The target is a CoA-binding domain-containing protein from Ignavibacteria.

Target sequence: MILELTCKILKESKTVAVVGISNKMERDSGRIAELLKRRGYDVVGVHPTLKEVFGIPVYASLKDIPHKIDLVDVFLSSDKVPMIMDDVLAIKPKYLWFQFGVINDEAASLAEQNGIPTVQNRCVAIELNVC

Starting antibody Fv, numbered sequentially along each of VH and VL: VH: EVQLQESGPSLVKPSQTLSLTCSVTGDSQSAYRLSWIRKFPGNKLEYMGYIDILGSTDYHPSLKSRISITRDTSKNQHYLQLSSVTTEDTATYYCANKNGEYWGEGTLVTVSA VL: DIVLTQSPATLSVTPGDSVSLSCRASQSIDNDLHWYQQKSHESPRLLIKYASRSMSGIPSRFSGSGSGTDFTLSINSVETEDFGMYFCQQSESDTFTFGGGTKLEIK

Predicted starting complex, target first:
């Protein structure tokens, strides 16, 4: 059941914003964004100061992205998720995804109440591998 | 609470393959990405290598011809194999999550004839 | 690979002294430098990430500074439980490496 939802999200998404994208070798977000790009997704990053990670253009906020986003993929700590929720609701992506270790039931409920199905504590790379 | 535990033989003969298992409990994320580190007599640490979330491995160049790091995510286990060991491979072997927050207790492996 | 040179190799101090431990990288590693403590018969303990970010639960007497090639771990007013080995580790390149270590011992 959760596998069906995650595979549906990944099949129906073309544009992805990776929030909390990093070029640090110990972090997953840059390598996962790179994987998504290799799998044919149109990927951008979101980070307050970075302009590019592994050839992926990076914007300071979700609202700065000049095109529609299907999937917002979040690598922020759980307590920082609320910081982006106004932007998420403003840009109205098809789906919201919280990566491993990112769990915020209040933010997820807010997204769901606004018609944005939300996955928590899952990795897009792992789910792609089984879809 | 995340727990990491190394297991395997404590004595290995020269030219054999050293094989260790790291079992992970308390955090399913660590089942996907883990590092192996060893401490030599004389208190020197060597970062042997890691496996990342995508299953890609990176190894210390001095070990690249002899090392294999693998995982079985269904068992929450990671494996280290080091072939063609010599007495210079005698060390305490640790597994740790990639960002270094959680470490196993370590296991002493002695390579001796 | 990136070589980390730690100095001094051994530092003998009395509890209450303040000390600085040095780590020098063979090339710029930005802030991708981390500090570990290892006491006798224990596993390494992560103290500082990314040169200056203290981990949760680490006493405030530990602090890190530096960027590029020169990094410092400072311990203000050393306590008896602080004696042991200190290692720096870099994550700038794909191949992570440790420094040679500094032994902090009682004078």
């Amino acid at each position: 059941m959760i596998l069906e939802l995650t595979c549906k999200i990944l099949k129906e998404s073309k544009t992805v914003a990776v929030v909390g994208i990093s070029n640090k070798m110990e972090r997953d977000s840059g390598r996962i964004a790179e994987l998504l790009k290799r799998r044919g997704y149109d990927v951008v990053g979101v980070h307050p100061t970075l302009k590019e990670v592994f050839g992926i253009p990076v914007y300071a906020s979700l609202k700065d992205i000049p095109h529609k986003i299907d999937l917002v993929d979040v690598f922020l700590s759980s307590d920082k998720v609320p910081m982006i929720m106004d932007d998420v609701l403003a840009i109205k992506p098809k789906y919201l995804w919280f990566q491993f270790g990112v769990i915020n039931d209040e933010a997820a409920s807010l997204a769901e109440q606004n018609g944005i199905p939300t996955v928590q504590n899952r990795c897009v790379a792992i789910e792609l591998n089984v879809c | 609470e995340v727990q990491l535990q190394e297991s395997g033989p404590s004595l290995v003969k020269p030219s054999q393959t050293l094989s260790l298992t790291c079992s992970v409990t308390g955090d399913s994320q660590s089942a996907y990405r883990l590092s192996w580190i060893r401490k030599f007599p004389g208190n020197k640490l060597e970062y042997m290598g890691y496996i990342d979330i995508l299953g890609s491995t990176d190894y210390h160049p001095s070990l690249k011809s002899r090392i294999s790091i693998t995982r079985d995510t269904s068992k929450n286990q990671h494996y280290l194999q080091l072939s063609s060991v010599t007495t210079e491979d005698t060390a305490t072997y640790y597994c740790a999550n990639k960002n270094g927050e959680y470490w196993g207790e370590g296991t002493l492996v002695t390579v001796s004839a | 690979d990136i070589v980390l040179t730690q100095s001094p190799a051994t530092l003998s101090v009395t509890p209450g002294d303040s000390v600085s431990l040095s780590c020098r990288a063979s090339q710029s590693i930005d802030n991708d430098l981390h500090w570990y403590q290892q006491k006798s018969h224990e596993s390494p303990r992560l103290l500082i990430k990314y040169a200056s970010r203290s981990m949760s639960g680490i006493p405030s007497r530990f602090s890190g500074s530096g960027s590029g090639t020169d990094f410092t771990l400072s311990i203000n007013s050393v306590e008896t439980e602080d004696f042991g080995m200190y290692f720096c580790q870099q994550s700038e390149s794909d191949t992570f490496t440790f420094g040679g270590g500094t032994k902090l011992e009682i004078k």

Every structure and outcome here is a computed prediction, not a laboratory measurement.

Problem: In round 1, what's the verdict on VL S93H?

Solution: Favourable: predicted binding improves, and the mutation joins the running best. In CDR-L3, both the old serine and the larger histidine only graze target Met25, so the contacts do not explain the gain.

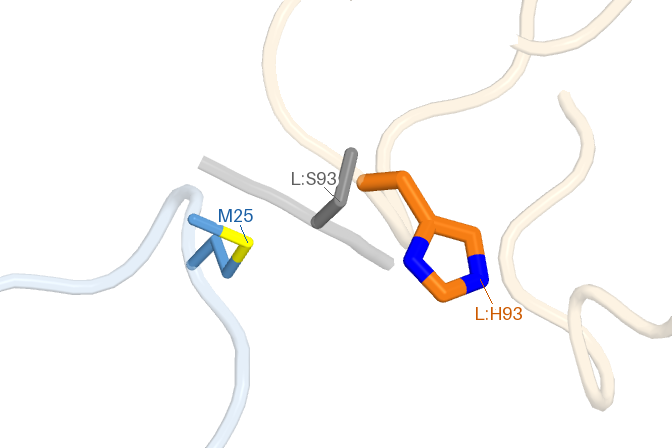
VL S93H beside target Met25, with the old side chain gray, the new one orange and target residues blue. These views use one predicted model apiece and draw its polar contacts as dashes; the text goes by what most predictions agree on, which may be fewer bonds.

Problem: If VH N99D + VL Y50W were adopted, would the pair be worth keeping?

Solution: No, predicted binding declines. In CDR-H3, Asp99 puts a negative charge near target Glu26, which asparagine only brushed. In CDR-L2, Tyr50 lies against target Lys24 and hydrogen-bonds to Glu26, whereas tryptophan rests against Arg27 instead. Repulsion, the lost bond or both could be responsible.

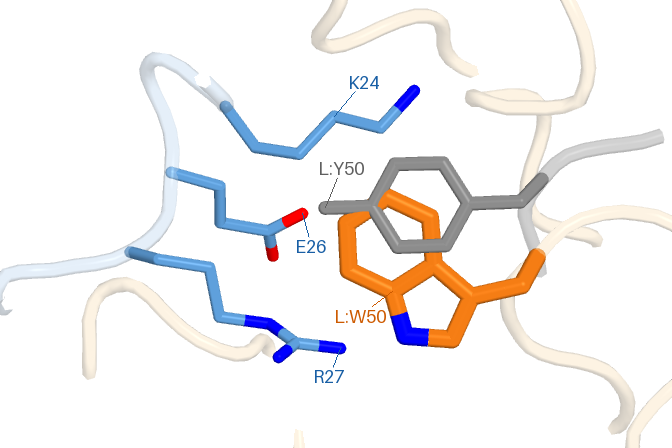
VL Y50W with target Lys24, Glu26 and Arg27.

Problem: Does VL S91A + VL F96H bring about stronger binding than that of the running best?

Solution: No, modelled binding weakens sharply. Before the change, both CDR-L3 residues sit against target Glu26, and VL Phe96 also meets target Met25. The variant cannot be placed reliably, so its contacts are unknown, and neither mutation can be singled out.

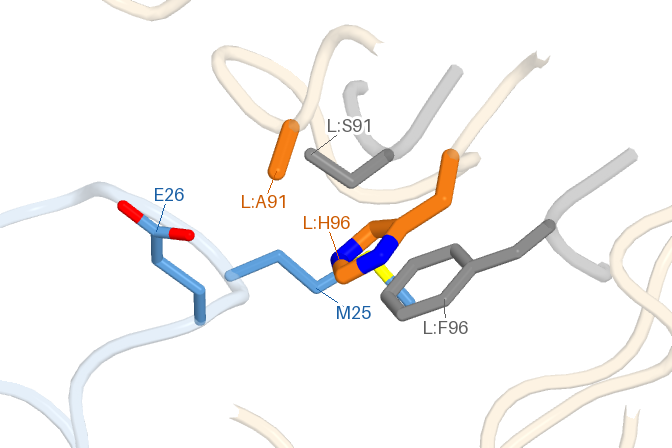
VL S91A + VL F96H with target Met25 and Glu26.

Problem: Is the VH S28Y variant a stronger or weaker binder than the running best?

Solution: Much weaker, by prediction. The small CDR-H1 serine nestles against target Phe100, and with tyrosine no dependable binding arrangement emerges. There may be too little room for a ring here.

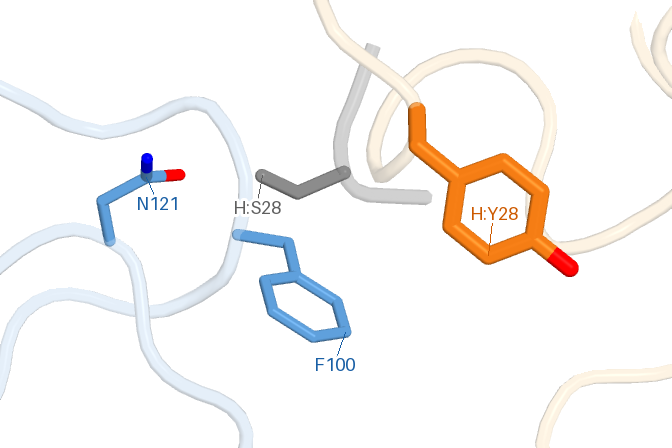
VH S28Y laid onto the earlier design's pose, with target Phe100 and Asn121.

Problem: In round 5, what's the verdict on VL D32G + VL D94M?

Solution: Unfavourable, with weaker predicted binding. In CDR-L1, Asp32 touches target Lys24 and forms a salt bridge with it, while glycine makes no lasting contact. In CDR-L3, methionine meets target Met25 just as aspartate does in the running best.

Target Glu26 also changes partners. It loses a salt bridge with VL Lys49 and a backbone hydrogen bond from VH Arg33, but gains a backbone bond from VH Lys98 and packing with VL Tyr50. The lost charge pairs are a plausible cause, though neither mutation is tested alone.

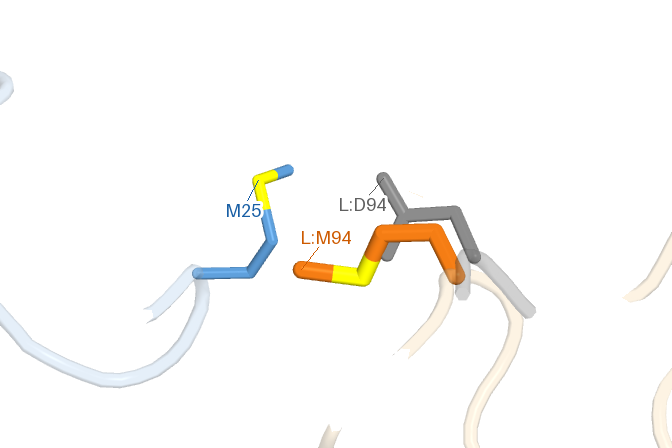
VL D94M with target Met25.

Problem: Would VH L54I + VL D32E be worth keeping for binding purposes?

Solution: No, computed binding declines. In CDR-H2, isoleucine keeps leucine's contacts with target Arg31 and Leu35 and adds Ile32. VL Glu32 retains the salt bridge to target Lys24, but the longer side chain brings its charge near target Glu26.

Hydrogen bonds from VH Arg33 to the target Glu26 backbone and from VL Asn31 to target Lys24 disappear. These costs may outweigh both the added packing and the easing of a repulsion between VH Lys98 and target Arg31.

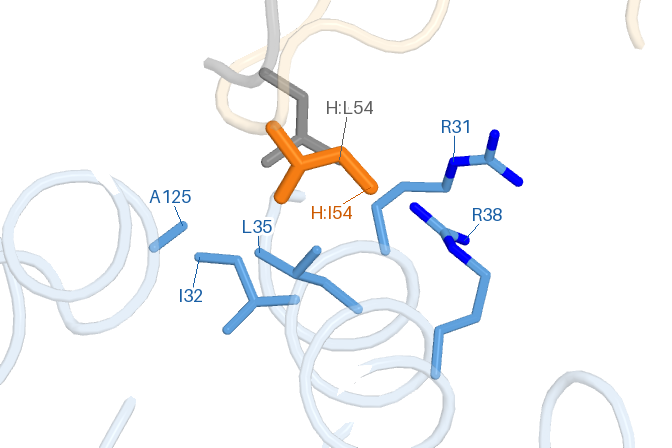
VH L54I with target Arg31, Ile32, Leu35, Arg38 and Ala125.

Problem: Does VH Y32F + VH D52E strengthen binding over the running best?

Solution: No, predicted binding falls steeply. Tyr32 in CDR-H1 lies against target Phe100 and Ile126, and Asp52 in CDR-H2 forms a salt bridge with target Arg31. The variant has no trustworthy placement. Although both mutations are conservative, the tyrosine's hydroxyl, the acid's exact reach or both may matter.

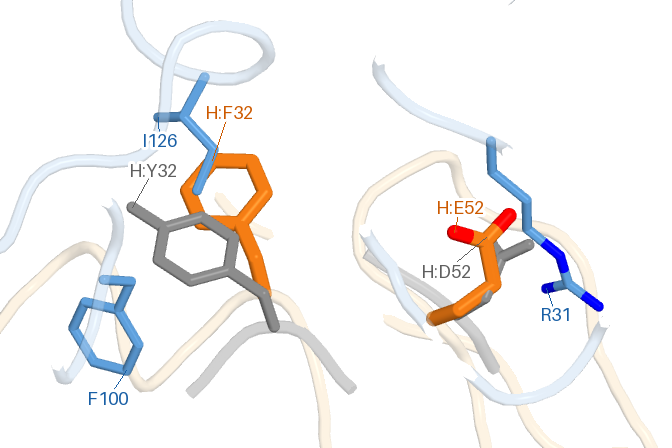
VH Y32F + VH D52E with target Arg31, Phe100 and Ile126.

Problem: Is the VL S91T variant a stronger or weaker binder than the running best?

Solution: Far weaker, as modelled. Serine sits against target Glu26, whereas threonine hydrogen-bonds to it. VL Tyr50 gains packing with that glutamate, and VH Leu54 loses contact with target Arg31. These shifts do not readily explain so large a drop, but they show that a new hydrogen bond is no guarantee of improvement.

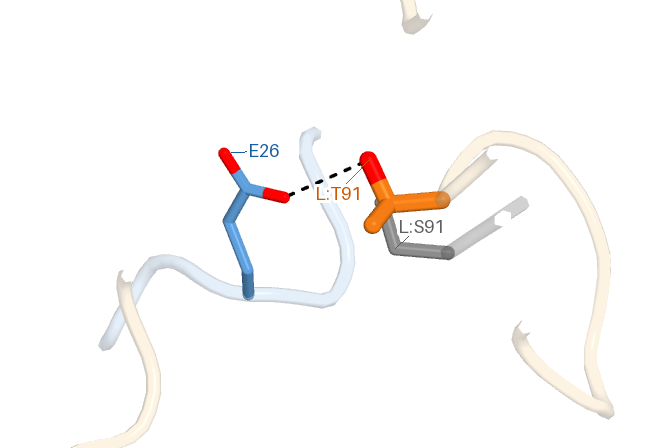
VL S91T with target Glu26.

Problem: In round 9, what's the verdict on VH Y50N + VL F96I?

Solution: Very unfavourable, with much weaker binding expected. The pair removes the CDR-H2 tyrosine that hydrogen-bonds to target Arg31 and the CDR-L3 ring that covers target Met25 and Glu26. The variant's position is uncertain, but the smaller replacements may fail to reach those partners.

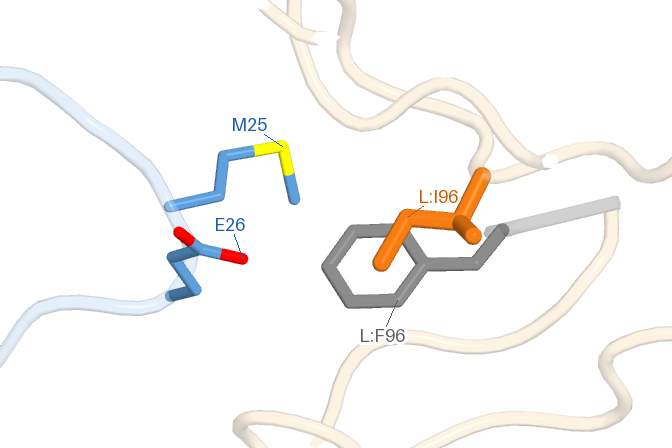
VL F96I with target Met25 and Glu26.

Problem: If VH K98R + VL F96Y were adopted, would the pair be worth keeping?

Solution: No, predicted binding declines greatly. Lys98 in CDR-H3 hydrogen-bonds to the target Met25 backbone, touches Glu26 and lies near the like charge of Arg31. Arginine keeps that charge and adds bulk, while VL Tyr96 adds a hydroxyl to the ring facing the same target loop. The complex is too uncertain to reveal new contacts.

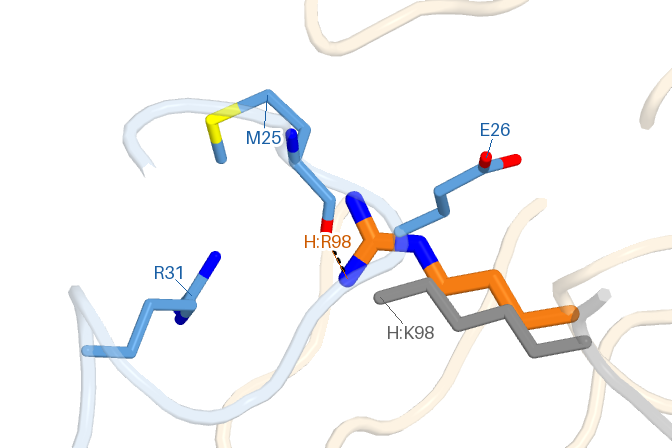
VH K98R with target Met25, Glu26 and Arg31.

Problem: Does VL F96Y alone bring about stronger binding than that of the running best?

Solution: No, modelled binding weakens sharply, again without a reliable placement. Phenylalanine's niche against target Met25 and Glu26 seems unable to accept an added hydroxyl. This mutation could account for the previous round by itself, leaving the effect of VH K98R unknown.

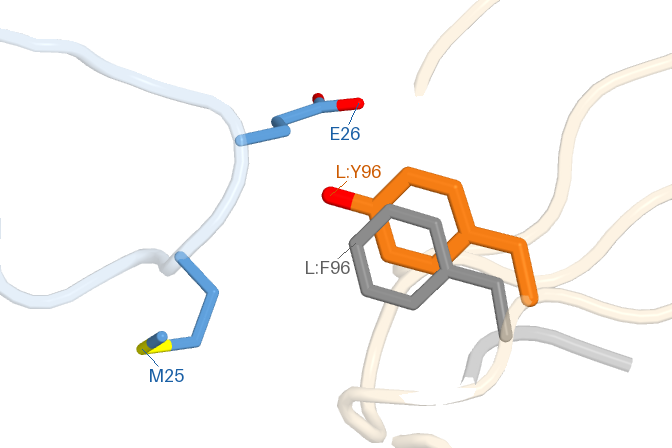
VL F96Y with target Met25 and Glu26.

Problem: Is the VH S28A + VH K98A variant a stronger or weaker binder than the running best?

Solution: Stronger, by prediction, and both mutations are carried forward. VH Ala28 keeps serine's contact with target Phe100. VH Ala98 gives up the bond to the target Met25 backbone and only skims Glu26, but it also removes a positive charge near Arg31.

VH Arg33 now bonds to that backbone and shifts its packing from target Asp28 to Glu26. VH Gln29 gains a hydrogen bond to target Asp28, while VL Asp32 loses packing with target Lys24. Reduced repulsion and the new bonds may explain the gain, but the credit belongs to the pair.

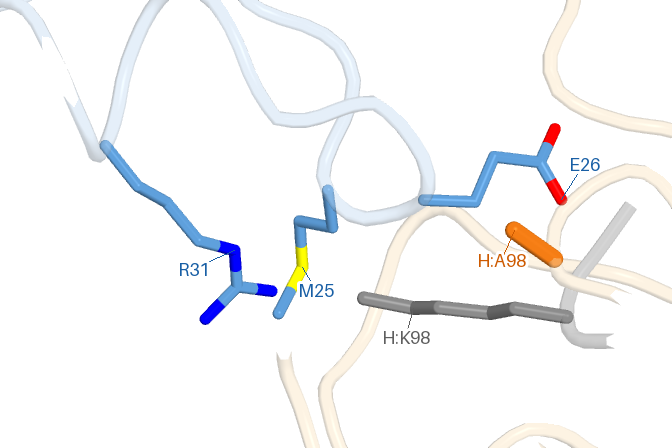
VH K98A with target Met25, Glu26 and Arg31.

Problem: In round 13, what's the verdict on VH Y32W?

Solution: Unfavourable, with weaker computed binding. Tryptophan meets target Phe100 and Ile126 as tyrosine does. VH Ile53 even gains contact with target Cys123 and Ile126, and VL Asp32 regains its packing with target Lys24. The contacts leave the decline unexplained, though the larger ring may fit less comfortably.

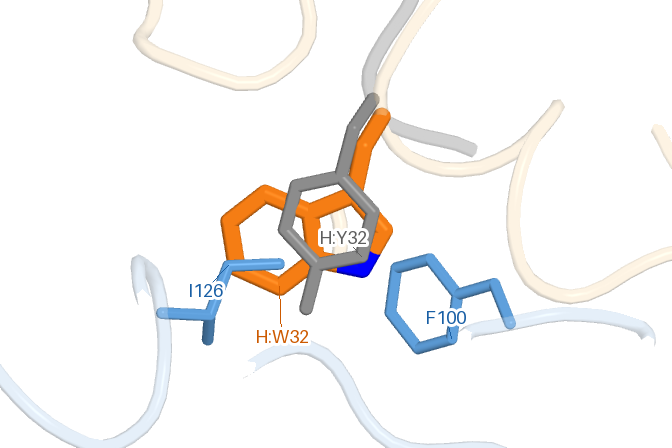
VH Y32W with target Phe100 and Ile126.

Problem: Would VH A28S + VH R33F be worth adopting?

Solution: No, predicted binding drops steeply, and the variant finds no clear docking position. Arg33 in CDR-H1, though near target Arg31, forms a salt bridge with target Asp28, bonds to the Met25 backbone and touches Glu26. Phenylalanine can supply neither charge nor hydrogen bond. It is the likelier cause, since VH Ser28 sits against target Phe100 in earlier designs that dock reliably.

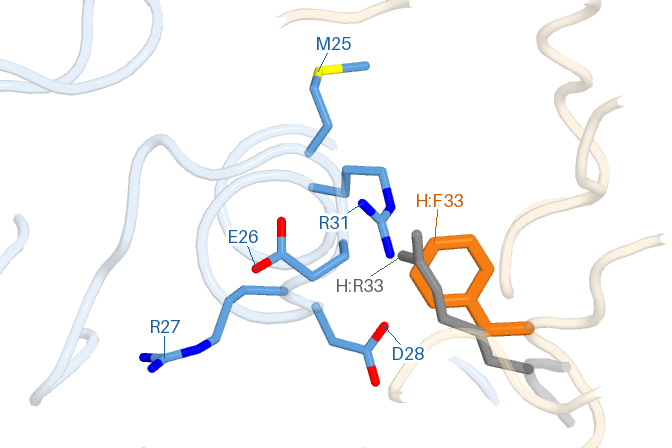
VH R33F with target Met25, Glu26, Arg27, Asp28 and Arg31.

Problem: Does VH D52N + VH G100P give stronger binding than the running best?

Solution: No, binding is expected to weaken greatly. Neutral VH Asn52 loses the salt bridge to target Arg31 and hardly reaches it. Neither glycine nor proline at VH 100 holds a target contact, although proline could reshape CDR-H3.

VL Asn31 also loses its bond to target Lys24, and VL Lys49 its salt bridge to target Glu26. New packing against target Lys24, Met25 and Asp28 apparently cannot compensate.

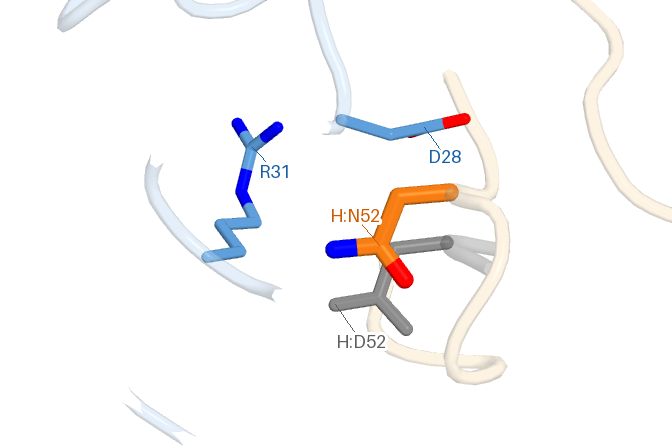
VH D52N with target Asp28 and Arg31.

Problem: Is the VH D58Y + VL D94N variant a stronger or weaker binder than the running best?

Solution: Stronger, as modelled, and it becomes the running best. In CDR-H2, Asp58 has no persistent contact, whereas tyrosine reaches target Arg31 with a hydrogen bond. VL Asn94 keeps the contact with target Met25 and also bonds to Arg31, while VL His34 gains packing with target Glu26. Giving the arginine more polar partners probably helps, though the mutations' shares cannot be separated.

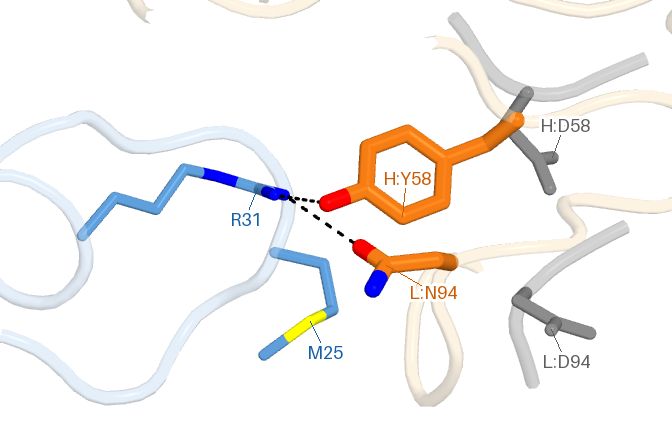
VH D58Y + VL D94N with target Met25 and Arg31.

Problem: In round 17, what's the verdict on VH R33W + VL N94D?

Solution: Very unfavourable, with far weaker predicted binding and no dependable structure. Tryptophan cannot reproduce VH Arg33's salt bridge to target Asp28 and is unlikely to match its backbone bonds to Met25 and Glu26. Restoring VL Asp94 also removes the asparagine that bonds to target Arg31, so both mutations may contribute.

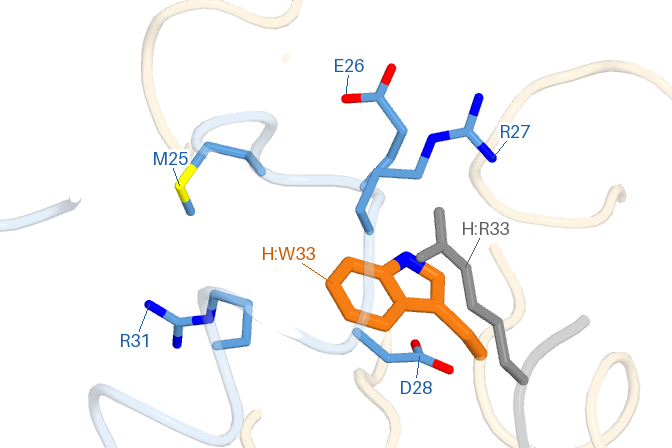
VH R33W with target Met25, Glu26, Arg27, Asp28 and Arg31.

The overall best is the design from round 16, carrying VH S28A + VH D58Y + VH K98A + VL S93H + VL D94N. It is predicted to bind far better than the starting design, and its interface is modelled with confidence.

Final design: VH: EVQLQESGPSLVKPSQTLSLTCSVTGDAQSAYRLSWIRKFPGNKLEYMGYIDILGSTYYHPSLKSRISITRDTSKNQHYLQLSSVTTEDTATYYCANANGEYWGEGTLVTVSA VL: DIVLTQSPATLSVTPGDSVSLSCRASQSIDNDLHWYQQKSHESPRLLIKYASRSMSGIPSRFSGSGSGTDFTLSINSVETEDFGMYFCQQSEHNTFTFGGGTKLEIK

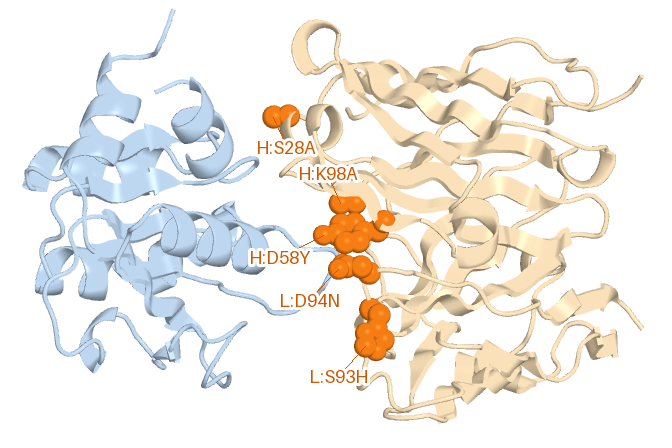
The whole final complex, with the target pale blue, the binder pale orange and side chains that differ from the start as orange spheres.

The predictions favour a binder that gives the target's charged residues well-placed partners. Target Lys24 pairs with VL Asp32 and Asn31, and target Glu26 with VL Lys49, Tyr50 and His34. VH Arg33 holds both target Asp28 and the nearby loop backbone. Target Arg31 takes a short acid at VH 52 and neutral hydrogen-bonding side chains at VH 50, VH 58 and VL 94.

For packing, they favour phenylalanine at VL 96 against target Met25 and Glu26, tyrosine at VH 32 against target Phe100 and Ile126, and aliphatic residues at VH 53 and 54 along the target helix bearing Ile32 and Leu35. Small side chains suit VH 28, VH 98 and VL 91, and histidine is preferred to serine at VL 93.

Single mutations argue against tyrosine at VH 28 or VL 96, tryptophan at VH 32 and threonine at VL 91, all of which add bulk. Paired mutations suggest, less directly, avoiding aromatic replacements for VH Arg33, the loss of existing salt bridges, and like charges beside target Glu26 or Arg31.